# Editing a minibinder against a DUF4403 family protein

The target is a DUF4403 family protein from Chitinophagaceae.

Target sequence: MSQSTTFSQRVNELFFGVDISNKSASLLDSLLSIPQLHHSDNGVRQWNLNVAMEMKSDKAWSSRHQFSFSESPLPDLQIEMGTIEVTLGETDSVKKLLNLNWHVQFSDKVSATKYFDKLKQLFGDLATKKKFEKDKDIGNIAQFSTRNPVDTGVRDITLFLGKSPMTNKYQVSLMLGTEFMDE

Starting binder: MTREEKLEELERSAKKRFRKFGGDDIPDERLDEFAKEAIEEVLETDERQSDDNFYLEFLAQFFFLINIFRRR

Co-folded model of the target and the binder:
């Protein structure tokens, strides 16, 4: 009956309790089991890496998996819609998590701001480092990290509250730096 | 705004967001290329083209290209 929530456990709560520090294949299976998530997967797309990496391997490809949700993982807060995106890369039959994104969208600024402020409170209570910035053109930014050695999962996040130029709707995004595993 | 104008604003906004978060380790020319590549990739999936979905897909692809570049 522990009441202590770690930084990484708080991150996992945004993913409906899935441990996002898991290996890439395990993560996808875990997300597929969450009843609040609606999966969209239309196959594997080969990366167009000419610009980024000048890669010419015919064995380097990725698959992108989108999970949508309409029920907030945070209690008593409403969202218009949310999206989790998982990008897996495959090289020589080894699959790795290449990218993981979390976004929630709101029809009004007040709801989005309340959601963002709640996240700042939750992570602010657990972080050992935090940095807040406001930018008139791109929105509000909150960065949190922990150096607590008992935190073995995600230890760094960036939260963004911004307005979409495409829709003029407000979004709260969790940005994770996803590192390739040791090779 | 026209769709073209929205896309130009999206590119500008994303590059500014990267500079605010990601720092200066990627030259502007490369960042421009990543933004254009990300738009092209998302446009190739036209059957899922709501403006909400397009925005989210663009951001995912843009930052993915940046992450891959940093790890090469």
């Amino acid at each position: 009956m522990s009441q202590s929530t770690t930084f990484s456990q708080r991150v996992n709560e945004l993913f409906f309790g899935v441990d996002i520090s898991n290996k890439s294949a395990s993560l996808l299976d875990s997300l597929l089991s969450i009843p609040q998530l609606h999966h969209s997967d239309n196959g594997v797309r080969q990366w167009n890496l000419n610009v980024a990496m000048e890669m010419k391997s015919d064995k380097a490809w990725s698959s992108r998996h989108q999970f949508s949700f309409s029920e907030s993982p945070l209690p008593d807060l409403q969202i218009e819609m949310g999206t989790i995106e998982v990008t897996l890369g495959e090289t020589d039959s080894v699959k790795k998590l290449l990218n993981l994104n979390w976004h929630v969208q709101f029809s009004d600024k007040v709801s989005a701001t309340k959601y963002f402020d709640k996240l700042k409170q939750l992570f602010g209570d657990l972080a050992t480092k935090k940095k807040f910035e406001k930018d008139k053109d791109i929105g509000n930014i909150a960065q949190f990290s922990t150096r607590n050695p008992v935190d073995t999962g995600v230890r760094d996040i960036t939260l963004f509250l911004g307005k979409s130029p495409m829709t003029n709707k407000y979004q709260v995004s969790l940005m994770l730096g996803t590192e390739f595993m040791d090779e | 705004m026209t769709r073209e104008e929205k896309l130009e604003e999206l590119e500008r906004s994303a590059k500014k967001r990267f500079r605010k978060f990601g720092g200066d380790d990627i030259p502007d020319e490369r960042l421009d290329e990543f933004a254009k590549e990300a738009i092209e990739e998302v446009l190739e999936t036209d059957e899922r083209q709501s403006d909400d979905n397009f925005y989210l897909e663009f951001l995912a692809q843009f930052f993915f290209l940046i992450n891959i570049f940093r790890r090469r």

All structures and outcomes here are computed predictions, untested by experiment.

## Mutant 1

What happens with glutamine in place of Ser13, which grazes the target's Ile138 from the binder's first helix?

The edit is predicted to boost binding greatly, and this mutant becomes the template for further edits. Gln13 only brushes the target's Asp137 and Lys163, which hardly explains the gain. New packing elsewhere, including binder Phe21 against target Met175, may contribute.

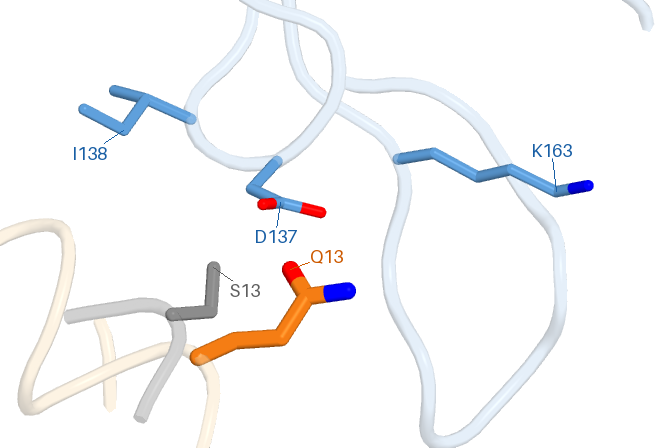
Glutamine (orange) in place of Ser13 (gray), with target Asp137, Ile138 and Lys163 in blue. Dashes in these pictures mark polar contacts in a single prediction; the text counts only contacts that most of the models share.

## Mutant 2

Binder Leu7 rests against target Met166, while Thr45, in the binder's second helix, skims target Arg45. What comes of glutamine in place of Leu7 and histidine in place of Thr45?

The pair ranks worse and is dropped. His45 meets target Asn42 and hydrogen-bonds to target Arg45, but Gln7 finds no lasting partner. Losing leucine's nonpolar contact may matter, though either edit could be responsible.

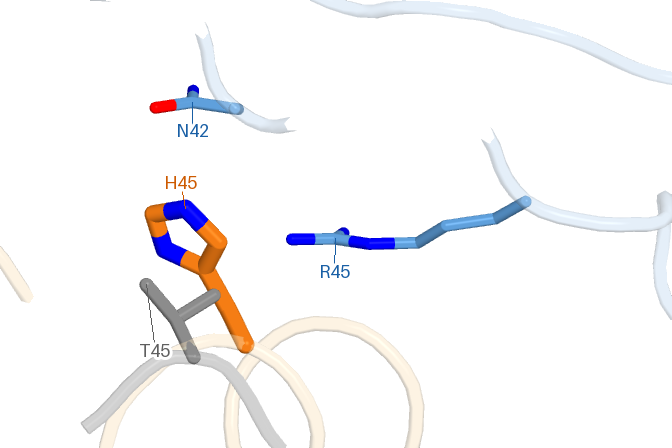
Histidine in place of Thr45, with target Asn42 and Arg45.

## Mutant 3

How does histidine fare in place of Lys6, a first-helix residue that lies against target Met166 and hydrogen-bonds to its backbone?

The predicted effect is negative, so lysine stays. His6 still touches Met166 but bonds to the backbone of target Pro165, and binder Leu7 loses its Met166 contact. Lysine's longer reach may suit this loop better.

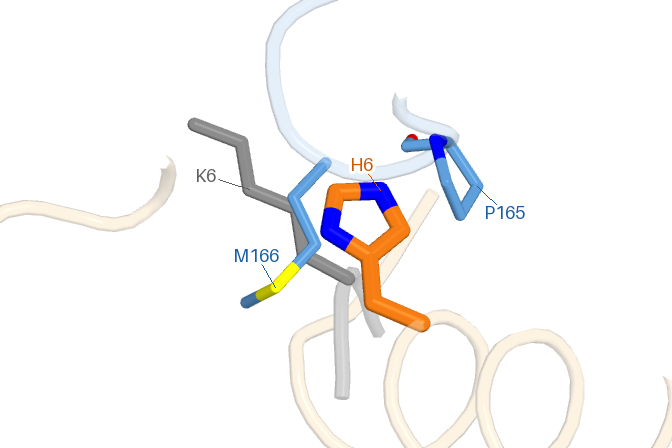
Histidine in place of Lys6, with target Pro165 and Met166.

## Mutant 4

In the binder's third helix, Gln61 hydrogen-bonds to target Arg64 and Ile68 touches target Met53. What about tyrosine in place of Gln61 and valine in place of Ile68?

This mutant is expected to be a weaker binder, and the template stands. Both contacts survive, with Tyr61 adding target Trp47 and Val68 adding target Ala52. The cost may lie elsewhere, as binder Phe21 and Leu59 lose some packing.

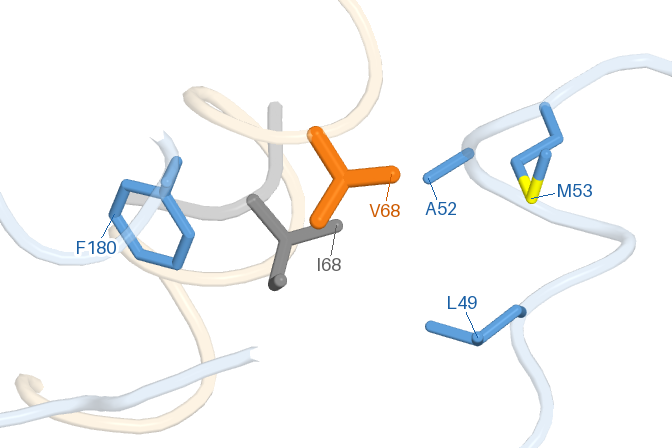
Valine in place of Ile68, with target Leu49, Ala52, Met53 and Phe180.

## Mutant 5

Glu57, in the binder's third helix, hydrogen-bonds to target Asn42 but sits near the like-charged target Glu85. What does serine in place of Glu57 do?

It is predicted to diminish binding, and the template is unchanged. Ser57 bonds to target Gln66, while binder Arg30 lets go of target Val51 and Glu54. On this template, such losses may outweigh any relief from repulsion.

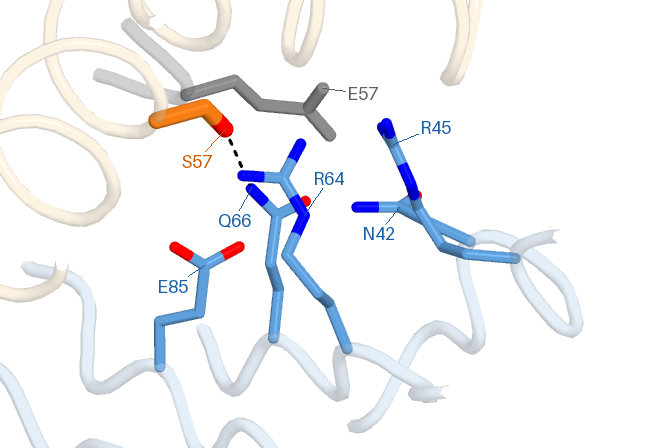
Serine in place of Glu57, with target Asn42, Arg64, Gln66 and Glu85.

## Mutant 6

Binder Arg17 touches target Ile138 and bonds to its backbone; binder Ala60 sits against target Glu85 and Asn101. What follows from valine in place of Arg17 and serine in place of Ala60?

The pair is predicted to be beneficial, and both edits enter the template. Val17 nestles against the target's nonpolar Ile138 and Phe160, while Ser60 hydrogen-bonds to target His103 and, through its backbone, Asn99. Both seem suited to their surroundings, but their contributions cannot be separated.

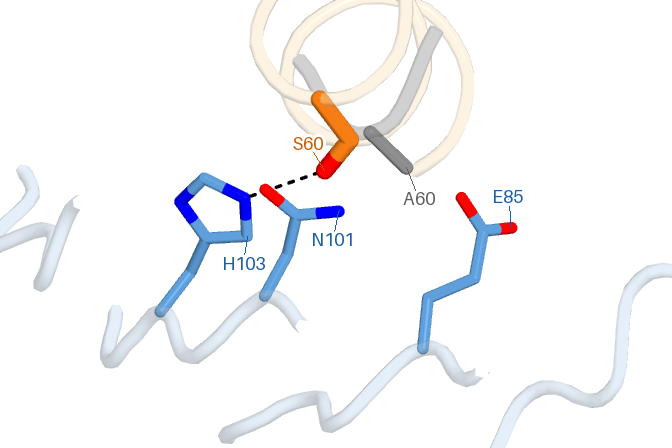
Serine in place of Ala60, with target Glu85, Asn101 and His103.

## Mutant 7

What is the effect of tyrosine in place of Leu10, which leans on target Pro165 from the first helix?

The mutant ranks far worse, so leucine remains. Tyr10 reaches both Pro165 and Met166 of the target, but binder Lys6 loses its hydrogen bond to that loop and binder Leu7 its packing. The larger ring probably crowds out its neighbours.

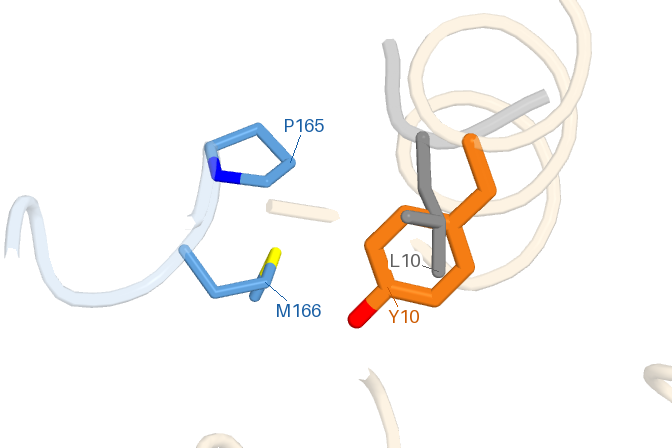
Tyrosine in place of Leu10, with target Pro165 and Met166.

## Mutant 8

Phe34, in the binder's second helix, has no stable target partner, and binder Ile68 now touches target Met181. How do aspartate in place of Phe34 and aspartate in place of Ile68 fare?

The predicted effect is strongly negative, and neither is kept. Neither aspartate settles against the target. A short, charged side chain is probably a poor replacement beside methionine, and removing Phe34 might disturb the binder's own fold.

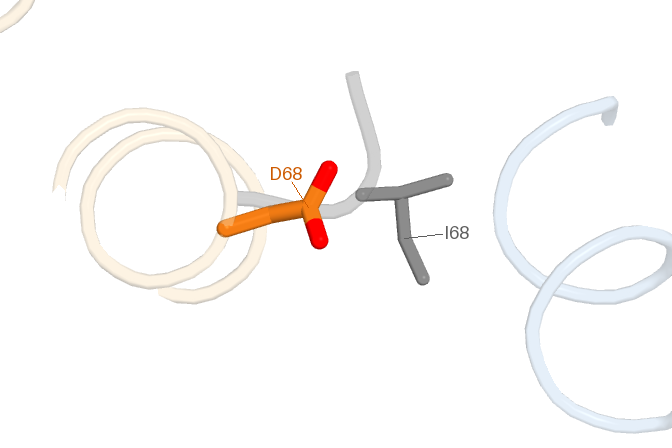
Aspartate in place of Ile68, with the old binder overlaid on the new pose and no target residue near enough to draw.

## Mutant 9

Binder Phe64 lies against target Leu98 and Asn99, and binder Arg71 bonds to the backbone of target Asp182. What happens with tryptophan in place of Phe64 and glutamate in place of Arg71?

These third-helix edits are predicted to be highly deleterious and are discarded. Trp64 leaves Leu98 for target residues including Thr87, Leu97 and Thr178, while Glu71 trades the hydrogen bond for contact with target Phe180. Added bulk, reversed charge or both may unsettle the helix.

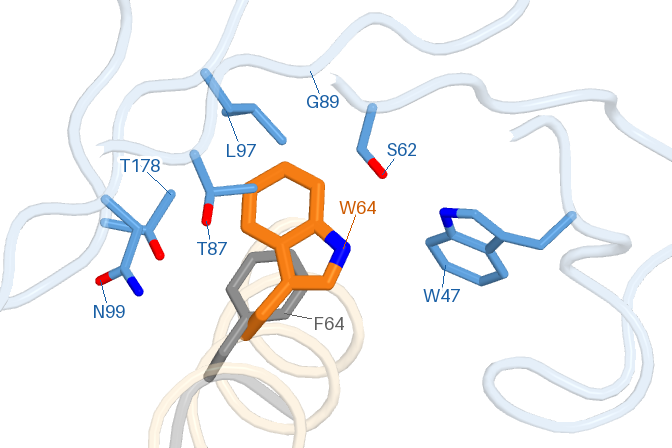
Tryptophan in place of Phe64, with target Thr87, Gly89, Leu97, Asn99 and Thr178.

## Mutant 10

Binder Phe21 touches target Ile141, Thr158 and Met175; binder Glu57, still near target Asn42 and Glu85, now forms a salt bridge with target Arg64. What about valine in place of Phe21 with serine in place of Glu57?

Together they are predicted to boost binding, and both join the template. Val21 keeps the Ile141 and Thr158 contacts, Ser57 bonds to target Gln66, and binder Ser60 settles against Glu85. Since Ser57 alone ranked worse earlier, either valine offsets its cost or its effect may depend on the surrounding edits.

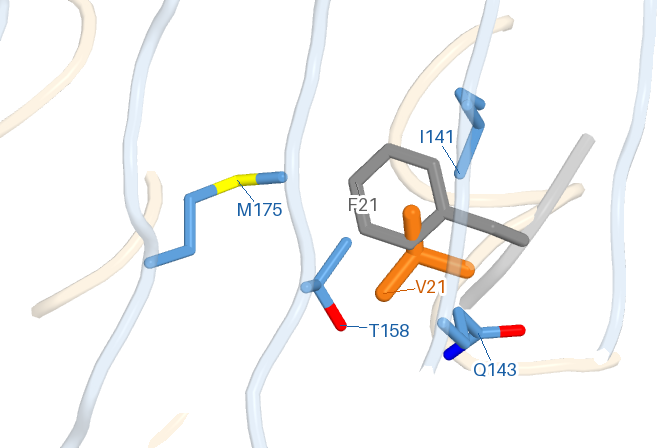
Valine in place of Phe21, with target Ile141, Gln143, Thr158 and Met175.

## Mutant 11

Binder Lys20 forms a salt bridge with target Asp135, and binder Tyr55 lies against target Ser164, Pro165 and Gln171. What comes of histidine in place of Lys20 and tryptophan in place of Tyr55?

A weaker binder is expected, so the template holds. His20 replaces the salt bridge with hydrogen bonds to target Glu133 and Asp135. Trp55 retains a hydrogen bond to Gln171 but no longer packs against it. Either the lost charge or the larger ring could be costly.

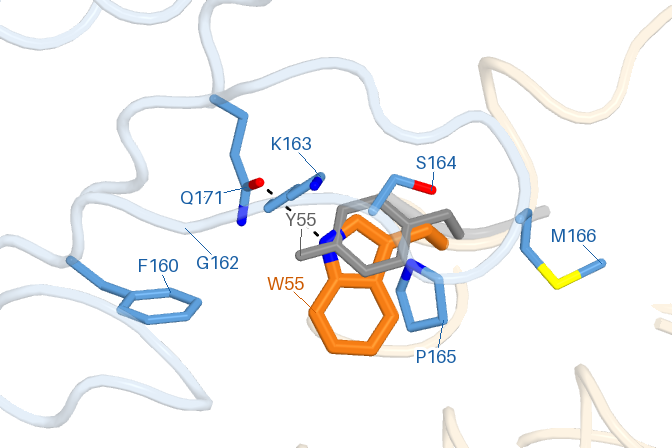
Tryptophan in place of Tyr55, with target Ser164, Pro165 and Gln171.

## Mutant 12

Gln49, in a binder loop, makes no lasting target contact. What if lysine in place of Gln49 accompanies histidine in place of Lys20, the partner of target Asp135?

This combination is predicted to diminish binding sharply and is set aside. His20 again lacks the salt bridge, and Lys49 lands near the target's positive Arg64. Lost attraction and added repulsion plausibly compound each other.

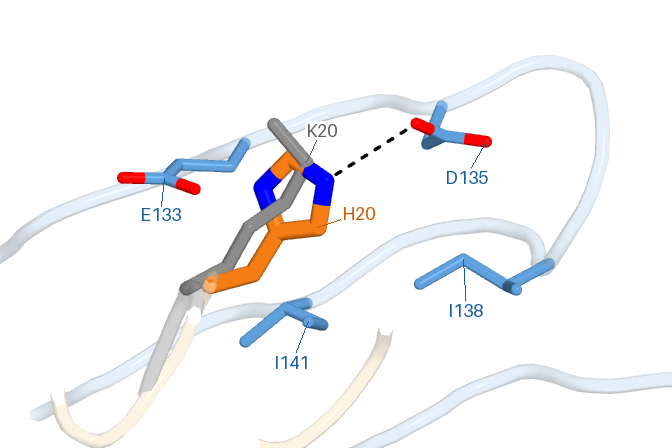
Histidine in place of Lys20, with target Glu133, Asp135, Ile138 and Ile141.

## Mutant 13

How does lysine in place of the unengaged Gln49 combine with tryptophan in place of Tyr55, which rests against target Gln171?

The mutant ranks worse, and neither edit is adopted. Lys49 only grazes target Asp41 and Gln66. Trp55 again gives up the Gln171 packing, while binder Leu7 and Phe54 lose target Met166, suggesting a poorer fit around that loop.

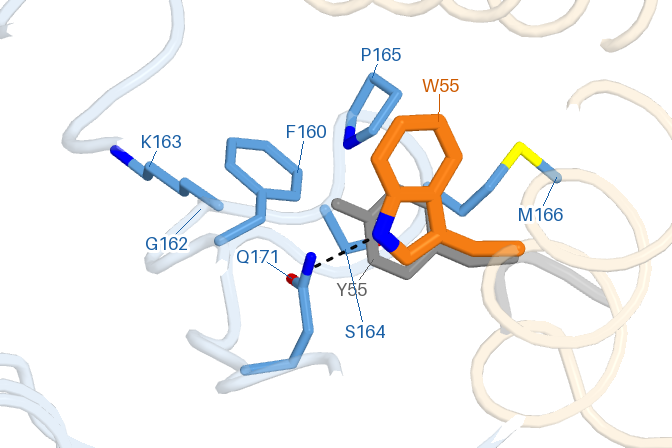
Tryptophan in place of Tyr55, with target Ser164, Pro165, Met166 and Gln171.

## Mutant 14

Binder Thr45 now hydrogen-bonds to target Arg64. What does histidine in place of Thr45 do alone?

It is predicted to be deleterious, so threonine stays. His45 contacts target Asn42 and Arg45, as in mutant 2, and the Arg64 bond disappears. A small hydroxyl side chain may fit beside these arginines better than a ring.

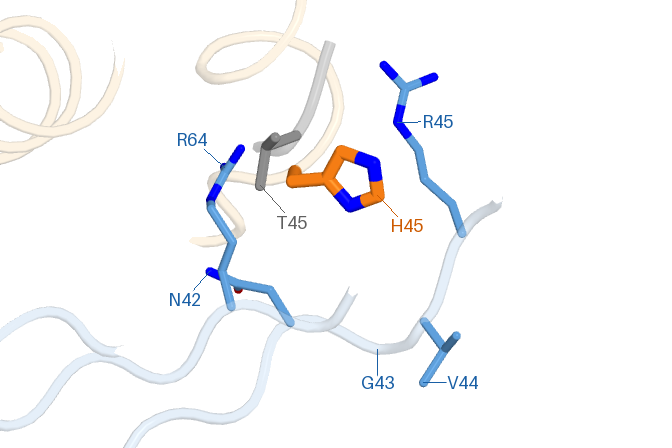
Histidine in place of Thr45, with target Asn42, Arg45 and Arg64.

## Mutant 15

Asn53, in the binder's third helix, lightly touches target Gln66, Met81 and Thr83. What results from glutamate in place of Asn53, plus lysine in place of the partnerless Gln49?

A much weaker binder is expected, and both edits are dropped. Glu53 makes only glancing contact, while Lys49 hydrogen-bonds to target Gln66 and binder Ser57 loses its bond there. Competition for Gln66 is possible, but the contacts do not readily explain so large a drop.

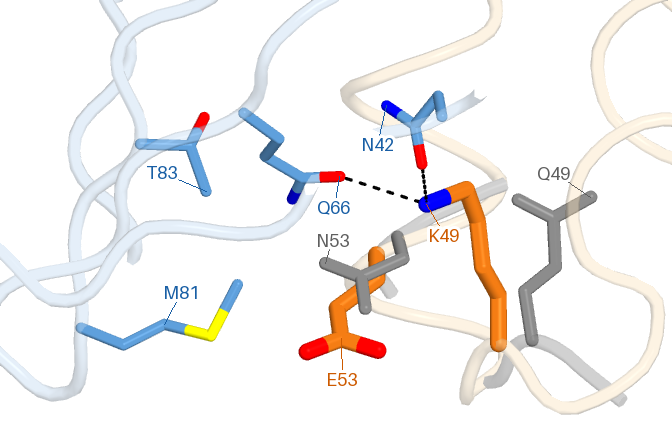
Glutamate in place of Asn53 and lysine in place of Gln49, with target Asn42, Gln66, Met81 and Thr83.

## What this target wants

The best design is mutant 10, which ranks far better than the start and has a confidently predicted interface. It carries Gln13, Val17, Val21, Ser57 and Ser60.

Final binder: MTREEKLEELERQAKKVFRKVGGDDIPDERLDEFAKEAIEEVLETDERQSDDNFYLSFLSQFFFLINIFRRR

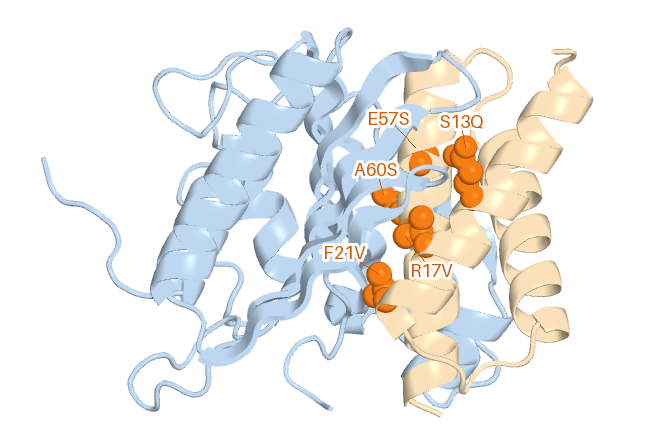
The final complex, with the target pale blue, the binder pale orange and side chains that differ from the start as orange spheres.

On the binder's first helix, the predictions favor Lys6, Leu7 and Leu10 around the target's Pro165 and Met166, and glutamine at position 13, which ends up against target Ile138 and Pro165. Compact nonpolar side chains at binder positions 17 and 21 cover target Ile138, Ile141 and Phe160, while binder Lys16 and Lys20 supply positive charge to the target's acidic patch at Asp135 and Asp137.

On the third helix, the favored design has small hydroxyl side chains at positions 57 and 60, bonding to target Gln66 and His103. Binder Tyr55, Leu56, Leu59, Phe63 and Phe64 provide packing against the target's strands.

The predictions disfavor the rings tried at binder positions 6, 10 and 45. Tryptophan at 55 or 64, histidine at 20, lysine at 49 and acidic residues at 34, 53, 68 or 71 also look best avoided, though each was tried only alongside another edit.